# Tuning an antibody against a DUF1540 protein, swap by swap

The surface this antibody covers is mostly loops, with a few strand residues alongside. It mixes charged side chains, notably arginines and glutamates, with polar groups and small hydrophobic spots of valine and proline. It belongs to a bacterial DUF1540 domain-containing protein, and the binder is an Fv, the paired variable domains of a heavy and a light chain.

Target sequence: MEMPVVNRCEATSCAYNRDGMCHATAITVGDASHAHCDTFFTASTRGGDQETVGRVGACKMSDCRHNVVLECQAPGIHIGYSQDEAECVTYAPA

Starting Fv: VH: QVQLVQSGAEVKKPGASVKVSCKAFGYTFTKYDIHWVRQAPGQGLEWVGWIFPRIGSTNYAQKFQGRVTMTRDTSISTAYMELSRLRSDDTAVYYCARYDLDTNAMDIWGQGTMVTVSS VL: DIQMTQSPSSVSASVGDRVTIACRASESVSKLLNWYQQRPGKAPQLLIYAASNLESGVPSRFSGSGSGTDFTLTINSLQPEDFATYYCQQAFGTSSTFGGGTKLEIK

Here is the predicted structure of the unmutated complex.
Amino acid sequence: MEMPVVNRCEATSCAYNRDGMCHATAITVGDASHAHCDTFFTASTRGGDQETVGRVGACKMSDCRHNVVLECQAPGIHIGYSQDEAECVTYAPA
Amino acid sequence: QVQLVQSGAEVKKPGASVKVSCKAFGYTFTKYDIHWVRQAPGQGLEWVGWIFPRIGSTNYAQKFQGRVTMTRDTSISTAYMELSRLRSDDTAVYYCARYDLDTNAMDIWGQGTMVTVSS
Amino acid sequence: DIQMTQSPSSVSASVGDRVTIACRASESVSKLLNWYQQRPGKAPQLLIYAASNLESGVPSRFSGSGSGTDFTLTINSLQPEDFATYYCQQAFGTSSTFGGGTKLEIK
Repeated sequence: MEMPVVNRCEATSCAYNRDGMCHATAITVGDASHAHCDTFFTASTRGGDQETVGRVGACKMSDCRHNVVLECQAPGIHIGYSQDEAECVTYAPA
Repeated sequence: QVQLVQSGAEVKKPGASVKVSCKAFGYTFTKYDIHWVRQAPGQGLEWVGWIFPRIGSTNYAQKFQGRVTMTRDTSISTAYMELSRLRSDDTAVYYCARYDLDTNAMDIWGQGTMVTVSS
Repeated sequence: DIQMTQSPSSVSASVGDRVTIACRASESVSKLLNWYQQRPGKAPQLLIYAASNLESGVPSRFSGSGSGTDFTLTINSLQPEDFATYYCQQAFGTSSTFGGGTKLEIK
């Protein structure tokens, strides 16, 4: 199964963001309690692979219904941004 | 029950503006995008843009940049689309649709609002 | 913008027939391709999301397949209520595009 695409990212301050798309090769979602984009990084220098769209490499949110053995099964995810937090808004606790 | 209810039909003259409302019922308004799609008489579906009500972020089709504004009022679970500098080829039915971030699809559609632009 | 080309533009078929509708994207949309049915005078309704998943309440005679640029909607054993126009829609990235539609007329 193909890793899910990061279909949209609203964290325009992220080094990997260009025009609402993530260019990190892969991201990790989640920490101990929140569905954060763990790859989010604010910098003036652009990072990542500008020729590809980022995918979800791993997800720590084991209570999400899209999560199977710490891998996201959604066809694509959306990263929202508010109050300097980048978060998976596709997260759906079961 | 989950539904979207749109404002009534509008007749406008060229050069005017129109604002269509879309009120959401039966679900958490701030958890889903609202997309706007129009359909001219006898024609296909044309995507206009979306708004994400939680933060108010928007994205518009290039064709509508500079003429469309999408807003929302979360206190009454209502999204709005305003189209300015109307011309006769803006005559269409305008739909709002709930976009499910889990499926990446428009799973609930409003009934449509006919906007007629004529002299 | 990703262009969506839908074919055929119209088709005439009999009840019980098998109908196949194609949708092609100008660049890869992964599996982020949806199918909608629009009956005359009605709003569109979601049939299939993420290329192949049936929306709840959609009859099993509908199926979808494809990935990347080439996608297919199939209706097995066509019923009178399937008279409608069908649209594909790509949902890749921050914008979206519909195909031109396929009008299905039942003889």

None of these binders has been made or tested, so all structures and outcomes are computed predictions. Residues are numbered sequentially along each chain, without a standard antibody scheme.

In the starting model, target R8 forms a salt bridge with heavy-chain D33 and rests against heavy-chain W50 and light-chain T94. Its neighbour, target N7, hydrogen-bonds to the backbone of the light chain's third binding loop, CDR-L3. The corresponding heavy-chain loop, CDR-H3, reaches target R65, H66, G76, H78 and V89. Each step below alters the parent sequence, meaning the best design so far, and is judged against it.

## Step 1: Heavy-chain I55L and light-chain S30E

Swapping in heavy-chain I55L and light-chain S30E brings a predicted gain. In CDR-H2, the isoleucine lies against target E10, whereas leucine, the same size but branched differently, settles on target G80 and Y81. In CDR-L1, the serine only grazes target E2 and R55. The longer glutamate forms a salt bridge with R55 and also leans on target V5.

The new charge pair is an appealing explanation, but either swap could be responsible. Both enter the parent sequence.

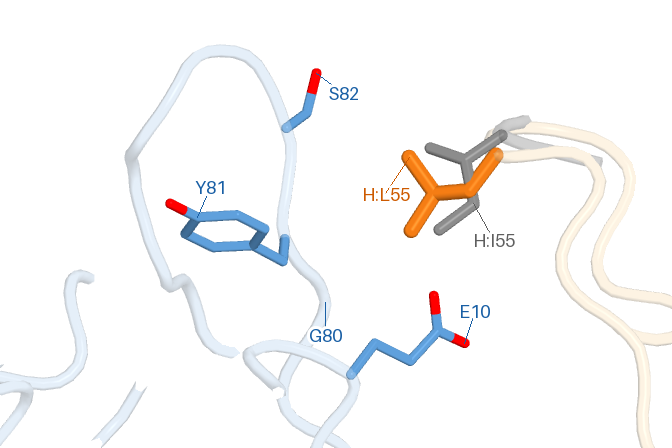
Heavy-chain I55L, with the old side chain in gray, the new one in orange, and target E10, G80, Y81 and S82 in blue. Dashes in these pictures mark polar contacts in a single prediction; the description keeps to bonds found in a majority of the models.

## Step 2: Heavy-chain R54Y and D102T

The variant with heavy-chain R54Y and D102T scores below the parent sequence. R54, in CDR-H2, has a salt bridge to target E87, while tyrosine finds no lasting partner. D102, in CDR-H3, pairs with target R65 and hydrogen-bonds to target H66, while neutral threonine merely rests against H66.

Each swap removes a charge pair, and this step alone cannot say which matters more. Neither is kept.

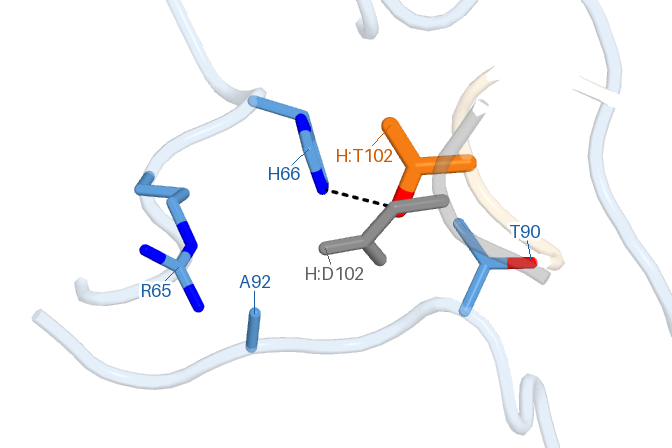
Heavy-chain D102T beside target R65, H66, T90 and A92.

## Step 3: Heavy-chain D102E and N104L

With heavy-chain D102E and N104L, both in CDR-H3, the modelled interface improves. Glutamate preserves the aspartate's salt bridge to target R65 and its hold on H66, using a side chain one carbon longer. Leucine changes the chemistry more sharply, trading hydrogen bonds to target N7 and the G76 backbone for packing against N7, P75, G76 and H78. Elsewhere, light-chain E30 slips off target V5.

Both swaps are carried forward, although a result for the pair does not establish what each contributes.

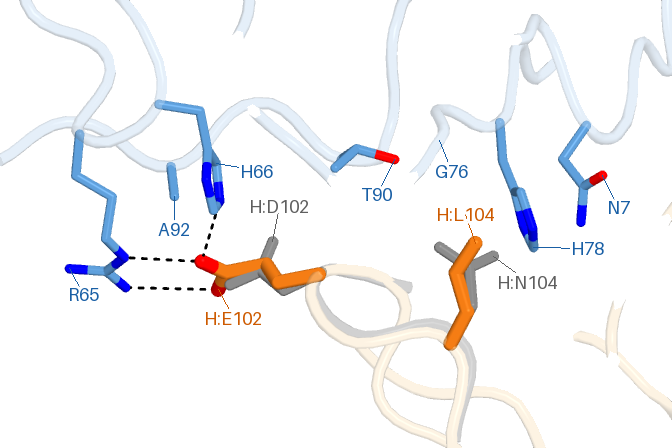
Heavy-chain D102E and N104L among target N7, R65, H66, G76 and H78.

## Step 4: Heavy-chain L104F

Heavy-chain L104F underperforms in silico. The phenylalanine still meets target N7 and G76 and picks up I77, but it gives up the leucine's contacts with P75 and H78. A large, rigid ring probably fits this stretch of target loop less comfortably than a smaller side chain. The parent sequence is unchanged.

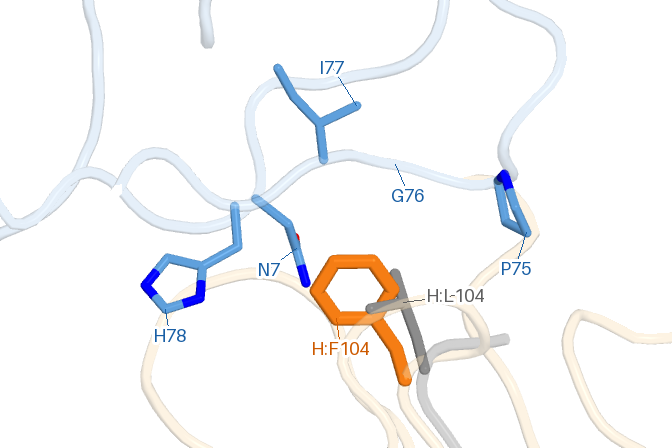
Heavy-chain L104F with target N7, P75, G76, I77 and H78.

## Step 5: Heavy-chain L104D and light-chain T94Y

Combining heavy-chain L104D with light-chain T94Y gives a predicted loss. Aspartate hydrogen-bonds to target N7 and H78 and stays against the histidine, but no longer covers P75 and G76. In CDR-L3, tyrosine touches target R8 and G20 just as threonine does.

Partly burying a charge without a salt bridge may cost more than the hydrogen bonds repay, or the tyrosine may be too bulky. Both swaps are dropped.

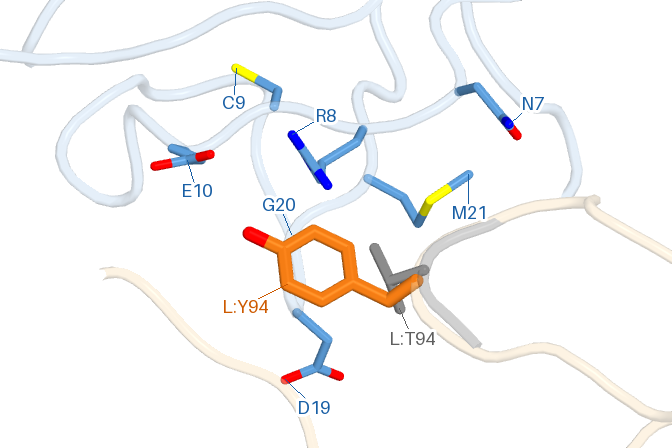
Light-chain T94Y near target residues including N7, R8, G20 and M21.

## Step 6: Heavy-chain F52H and light-chain G93V

Heavy-chain F52H together with light-chain G93V scores far below the parent sequence. Beforehand, F52 in CDR-H2 only brushes target R8, E10 and V89, while the backbone of G93 in CDR-L3 hydrogen-bonds to target N7.

The variant cannot be placed reliably on the target, so there are no new contacts to interpret. A branched valine might distort a loop built around glycine, though the histidine could also contribute. The pair is discarded.

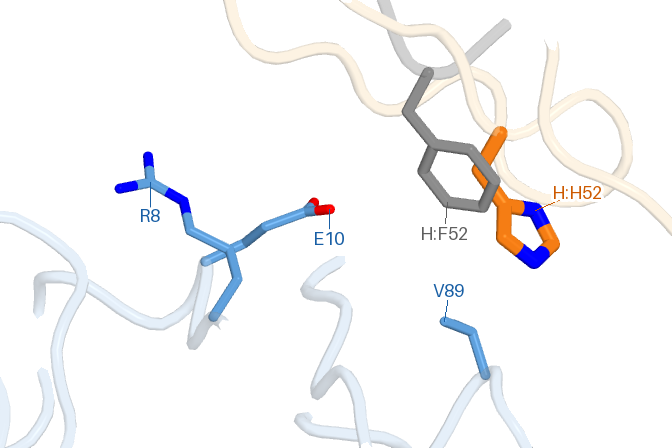
Heavy-chain F52H alongside target R8, E10 and V89.

## Step 7: Light-chain G93K

On its own, light-chain G93K causes a large predicted loss. The glycine's backbone hydrogen bond to target N7 disappears, and lysine makes only glancing contact there. The backbone of light-chain F92 bonds to N7 instead, while light-chain A50 loses target P75 and light-chain T94 loses target G20.

These knock-on changes suggest that the light chain must readjust to accommodate a side chain here. Glycine fits tight spaces and adopts backbone angles that other residues resist, and either property could also explain step 6. G93 stays.

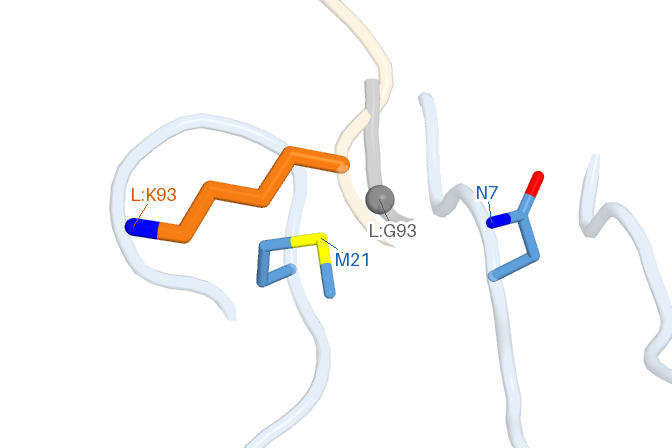
Light-chain G93K next to target N7 and M21.

## Step 8: Heavy-chain R54Y

Heavy-chain R54Y, now tried alone, scores about level with the parent sequence. The salt bridge to target E87 goes, and the tyrosine just skims target S82.

That bridge therefore looks dispensable, perhaps because water solvates the separated charges about as well. It also points to D102T as the likelier cause of the loss in step 2, although the parent sequence has changed since then. With no clear gain from the swap, R54 remains.

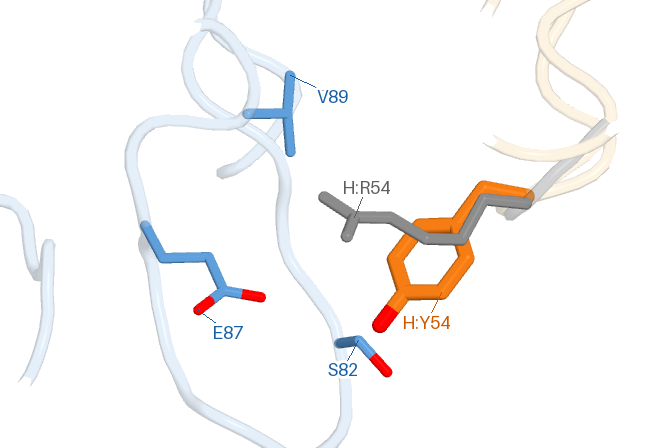
Heavy-chain R54Y with target S82, E87 and V89.

## Step 9: Heavy-chain D33W and E102W

When heavy-chain D33W and E102W are introduced, the modelled interface deteriorates severely. In the parent sequence, D33 in CDR-H1 pairs with target R8, and E102 engages target R65 and H66. The variant has no trustworthy docked arrangement to compare.

Replacing these acids with the bulkiest amino acid plausibly removes charge complementarity and adds crowding, though the damage cannot be divided between the sites. Neither swap survives.

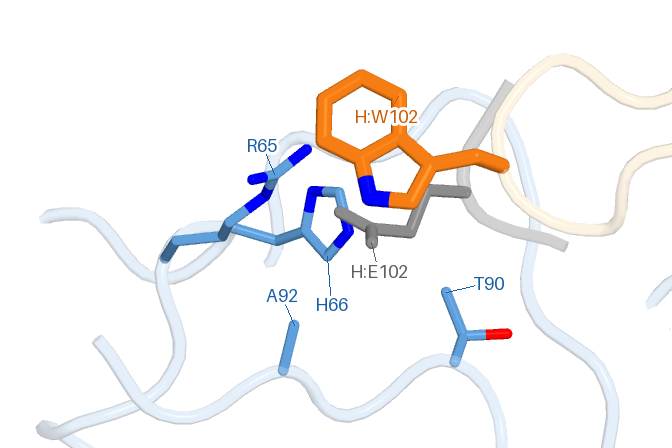
Heavy-chain E102W near target R65, H66, T90 and A92.

## Step 10: Heavy-chain D33K and S57R

The heavy-chain pair D33K and S57R underperforms by a wide margin in silico. Lysine replaces the acid that pairs with target R8, and arginine replaces a small CDR-H2 serine that hydrogen-bonds to target E10.

Again, the predicted placement is too uncertain to reveal new contacts. Repulsion between the lysine and target R8 is a reasonable suspect, and arginine may be too long for its site despite the nearby acid. The parent sequence stands.

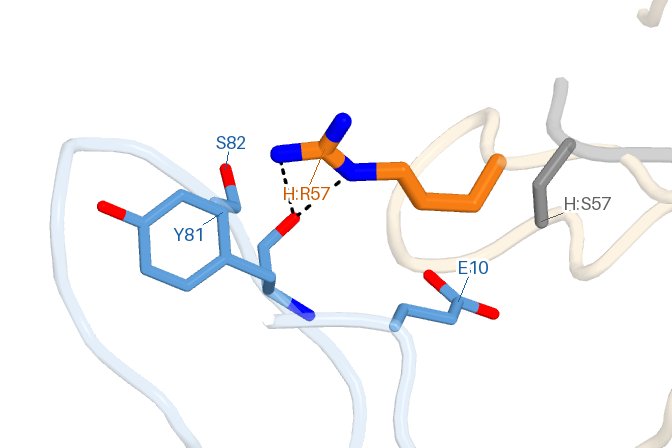
Heavy-chain S57R beside target E10, Y81 and S82.

## Step 11: Heavy-chain L104N

Heavy-chain L104N, which restores the starting residue, outperforms the parent sequence in silico and is kept. In place of the leucine's packing, asparagine hydrogen-bonds to target N7, H78 and the backbone of G76. Heavy-chain Y99 now rests on target H78, and light-chain E30 regains target V5.

A neutral amide can both donate and accept hydrogen bonds, which seems to suit this polar site better than leucine or phenylalanine. The new parent sequence also differs from that of step 1 only by heavy-chain D102E. The gain in step 3 thus appears to come from the glutamate, possibly through its longer reach.

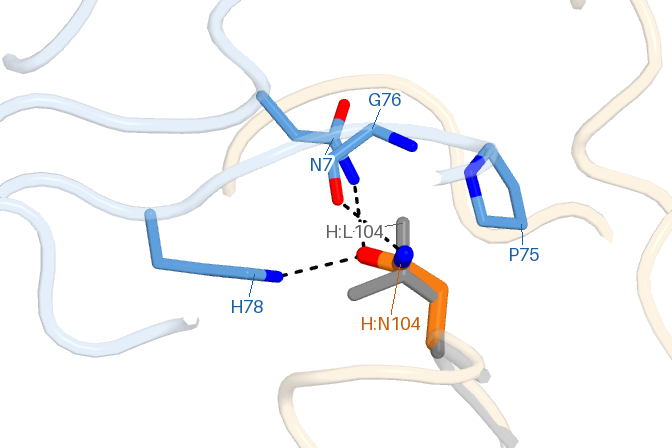
Heavy-chain L104N among target N7, P75, G76 and H78.

## Step 12: Heavy-chain D33T and L55N

Heavy-chain D33T and L55N produce a predicted loss. Threonine hardly reaches target R8, so the salt bridge is gone. Asparagine exchanges the leucine's contact with target G80 for a hydrogen bond to target E10, which heavy-chain F52 now touches too.

As in steps 9 and 10, taking the acid away from target R8 accompanies a poorer result, but a second swap again clouds the cause. Both are set aside.

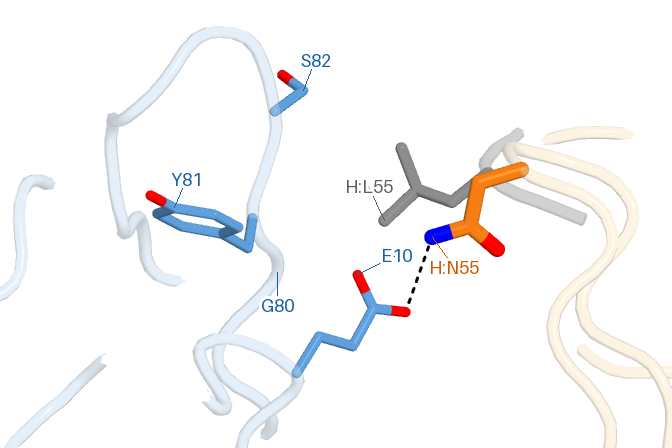
Heavy-chain L55N with target E10, G80, Y81 and S82.

## Step 13: Light-chain F92I and G93S

With light-chain F92I and G93S, the design scores far below the parent sequence. The phenylalanine lies across target V5 and V53, whereas isoleucine only grazes target R55. Serine loses the glycine's backbone bond to target N7 and finds no stable replacement.

The whole binder shifts. Heavy-chain W50 gains target M21, heavy-chain F52 moves from target V89 to R8 and E10, and heavy-chain R54 and L55 let go of target E87 and G80, respectively. This suggests that CDR-L3 helps set the docking position, though the two swaps cannot be separated. Neither is adopted.

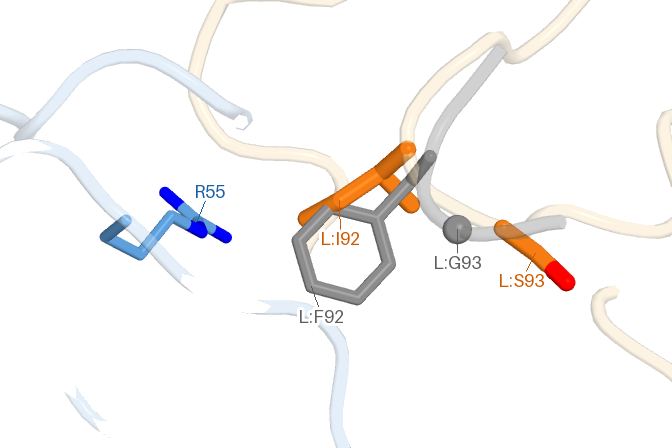
Light-chain F92I and G93S near target R55, with the old binder laid onto the new pose.

## Step 14: Heavy-chain Y99A and light-chain N53K

Heavy-chain Y99A with light-chain N53K leaves the prediction essentially unchanged. Alanine loses the tyrosine's contact with target H78, while position 53 in CDR-L2 has no persistent target contact in either form.

CDR-H3 seems to compensate. Heavy-chain L101 meets target T90, heavy-chain T103 meets target P75, and the backbone of heavy-chain E102 bonds to that of target G76. Meanwhile, heavy-chain N104 loses its bonds to target N7 and G76, and light-chain E30 leaves target V5. These changes may roughly cancel, and the parent sequence is retained.

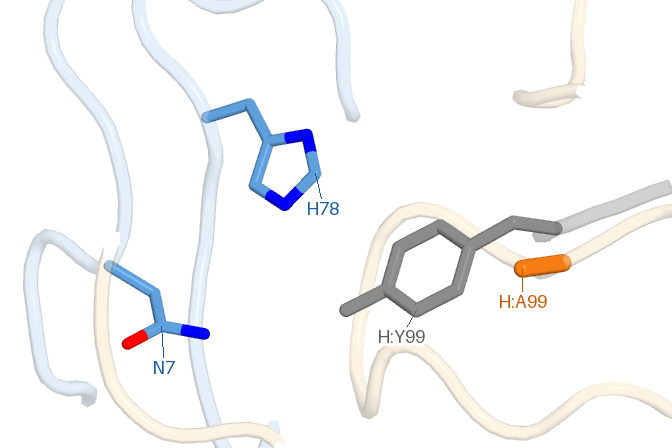
Heavy-chain Y99A beside target N7 and H78.

## Step 15: Heavy-chain S57Y

After heavy-chain S57Y, the modelled interface deteriorates. Tyrosine lies against target E10 and hydrogen-bonds to the backbone of target Y81, but the serine's bond to E10 is lost. Both residues carry a hydroxyl, so its placement appears to matter, with tyrosine holding it much farther out. The swap is rejected.

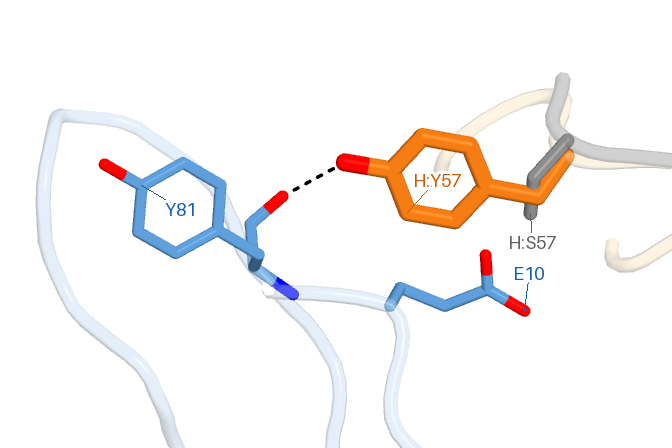
Heavy-chain S57Y with target E10 and Y81.

## Step 16: Heavy-chain S57A

Heavy-chain S57A scores below the parent sequence. Alanine touches target E10 but lacks the hydroxyl needed to hydrogen-bond with it. Since both a smaller and a larger replacement fall short, the missing bond is a simpler explanation than size. Serine stays.

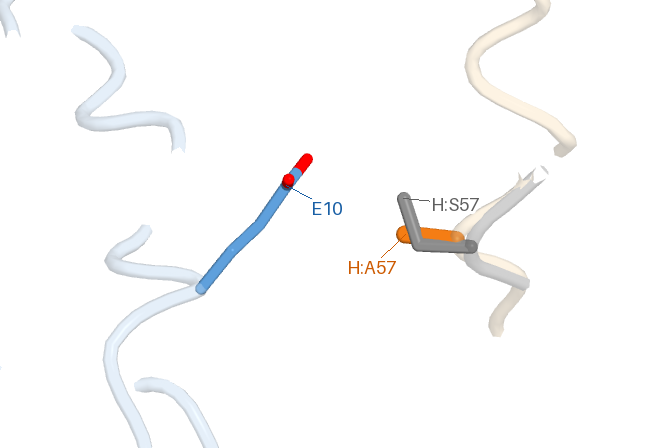
Heavy-chain S57A next to target E10.

## What this target wants from a binder

The best design overall comes from step 11. It carries heavy-chain I55L and D102E plus light-chain S30E, scores far above the starting Fv, and has a confidently predicted interface.

Final Fv: VH: QVQLVQSGAEVKKPGASVKVSCKAFGYTFTKYDIHWVRQAPGQGLEWVGWIFPRLGSTNYAQKFQGRVTMTRDTSISTAYMELSRLRSDDTAVYYCARYDLETNAMDIWGQGTMVTVSS VL: DIQMTQSPSSVSASVGDRVTIACRASESVEKLLNWYQQRPGKAPQLLIYAASNLESGVPSRFSGSGSGTDFTLTINSLQPEDFATYYCQQAFGTSSTFGGGTKLEIK

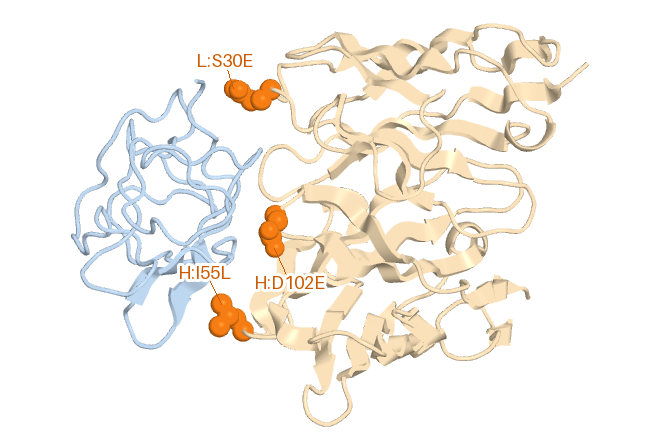
The final complex, with the target in pale blue, the binder in pale orange, and side chains that differ from the start as orange spheres.

The predictions favor acids facing the target's arginines: heavy-chain D33 at R8, heavy-chain E102 at R65 and light-chain E30 at R55. The evidence is clearest for glutamate at 102, since the other two positions change only in paired swaps. Some salt bridges count for less, as the one from heavy-chain R54 to target E87 can go at little predicted cost.

At polar sites, the models prefer compact, neutral hydrogen-bonding side chains: heavy-chain S57 for target E10, and heavy-chain N104 for target N7, G76 and H78. They also favor glycine at light-chain 93, whose backbone meets target N7. Hydrophobic side chains complete the interface, with light-chain F92 on target V5 and V53, and heavy-chain W50, L55 and L101 on target R8, G80 and V89, respectively, though none is tested alone.

The predictions argue against adding a side chain at light-chain 93, putting hydrophobic bulk at heavy-chain 104, replacing the serine at heavy-chain 57, or leaving target R8 or R65 without an acidic partner.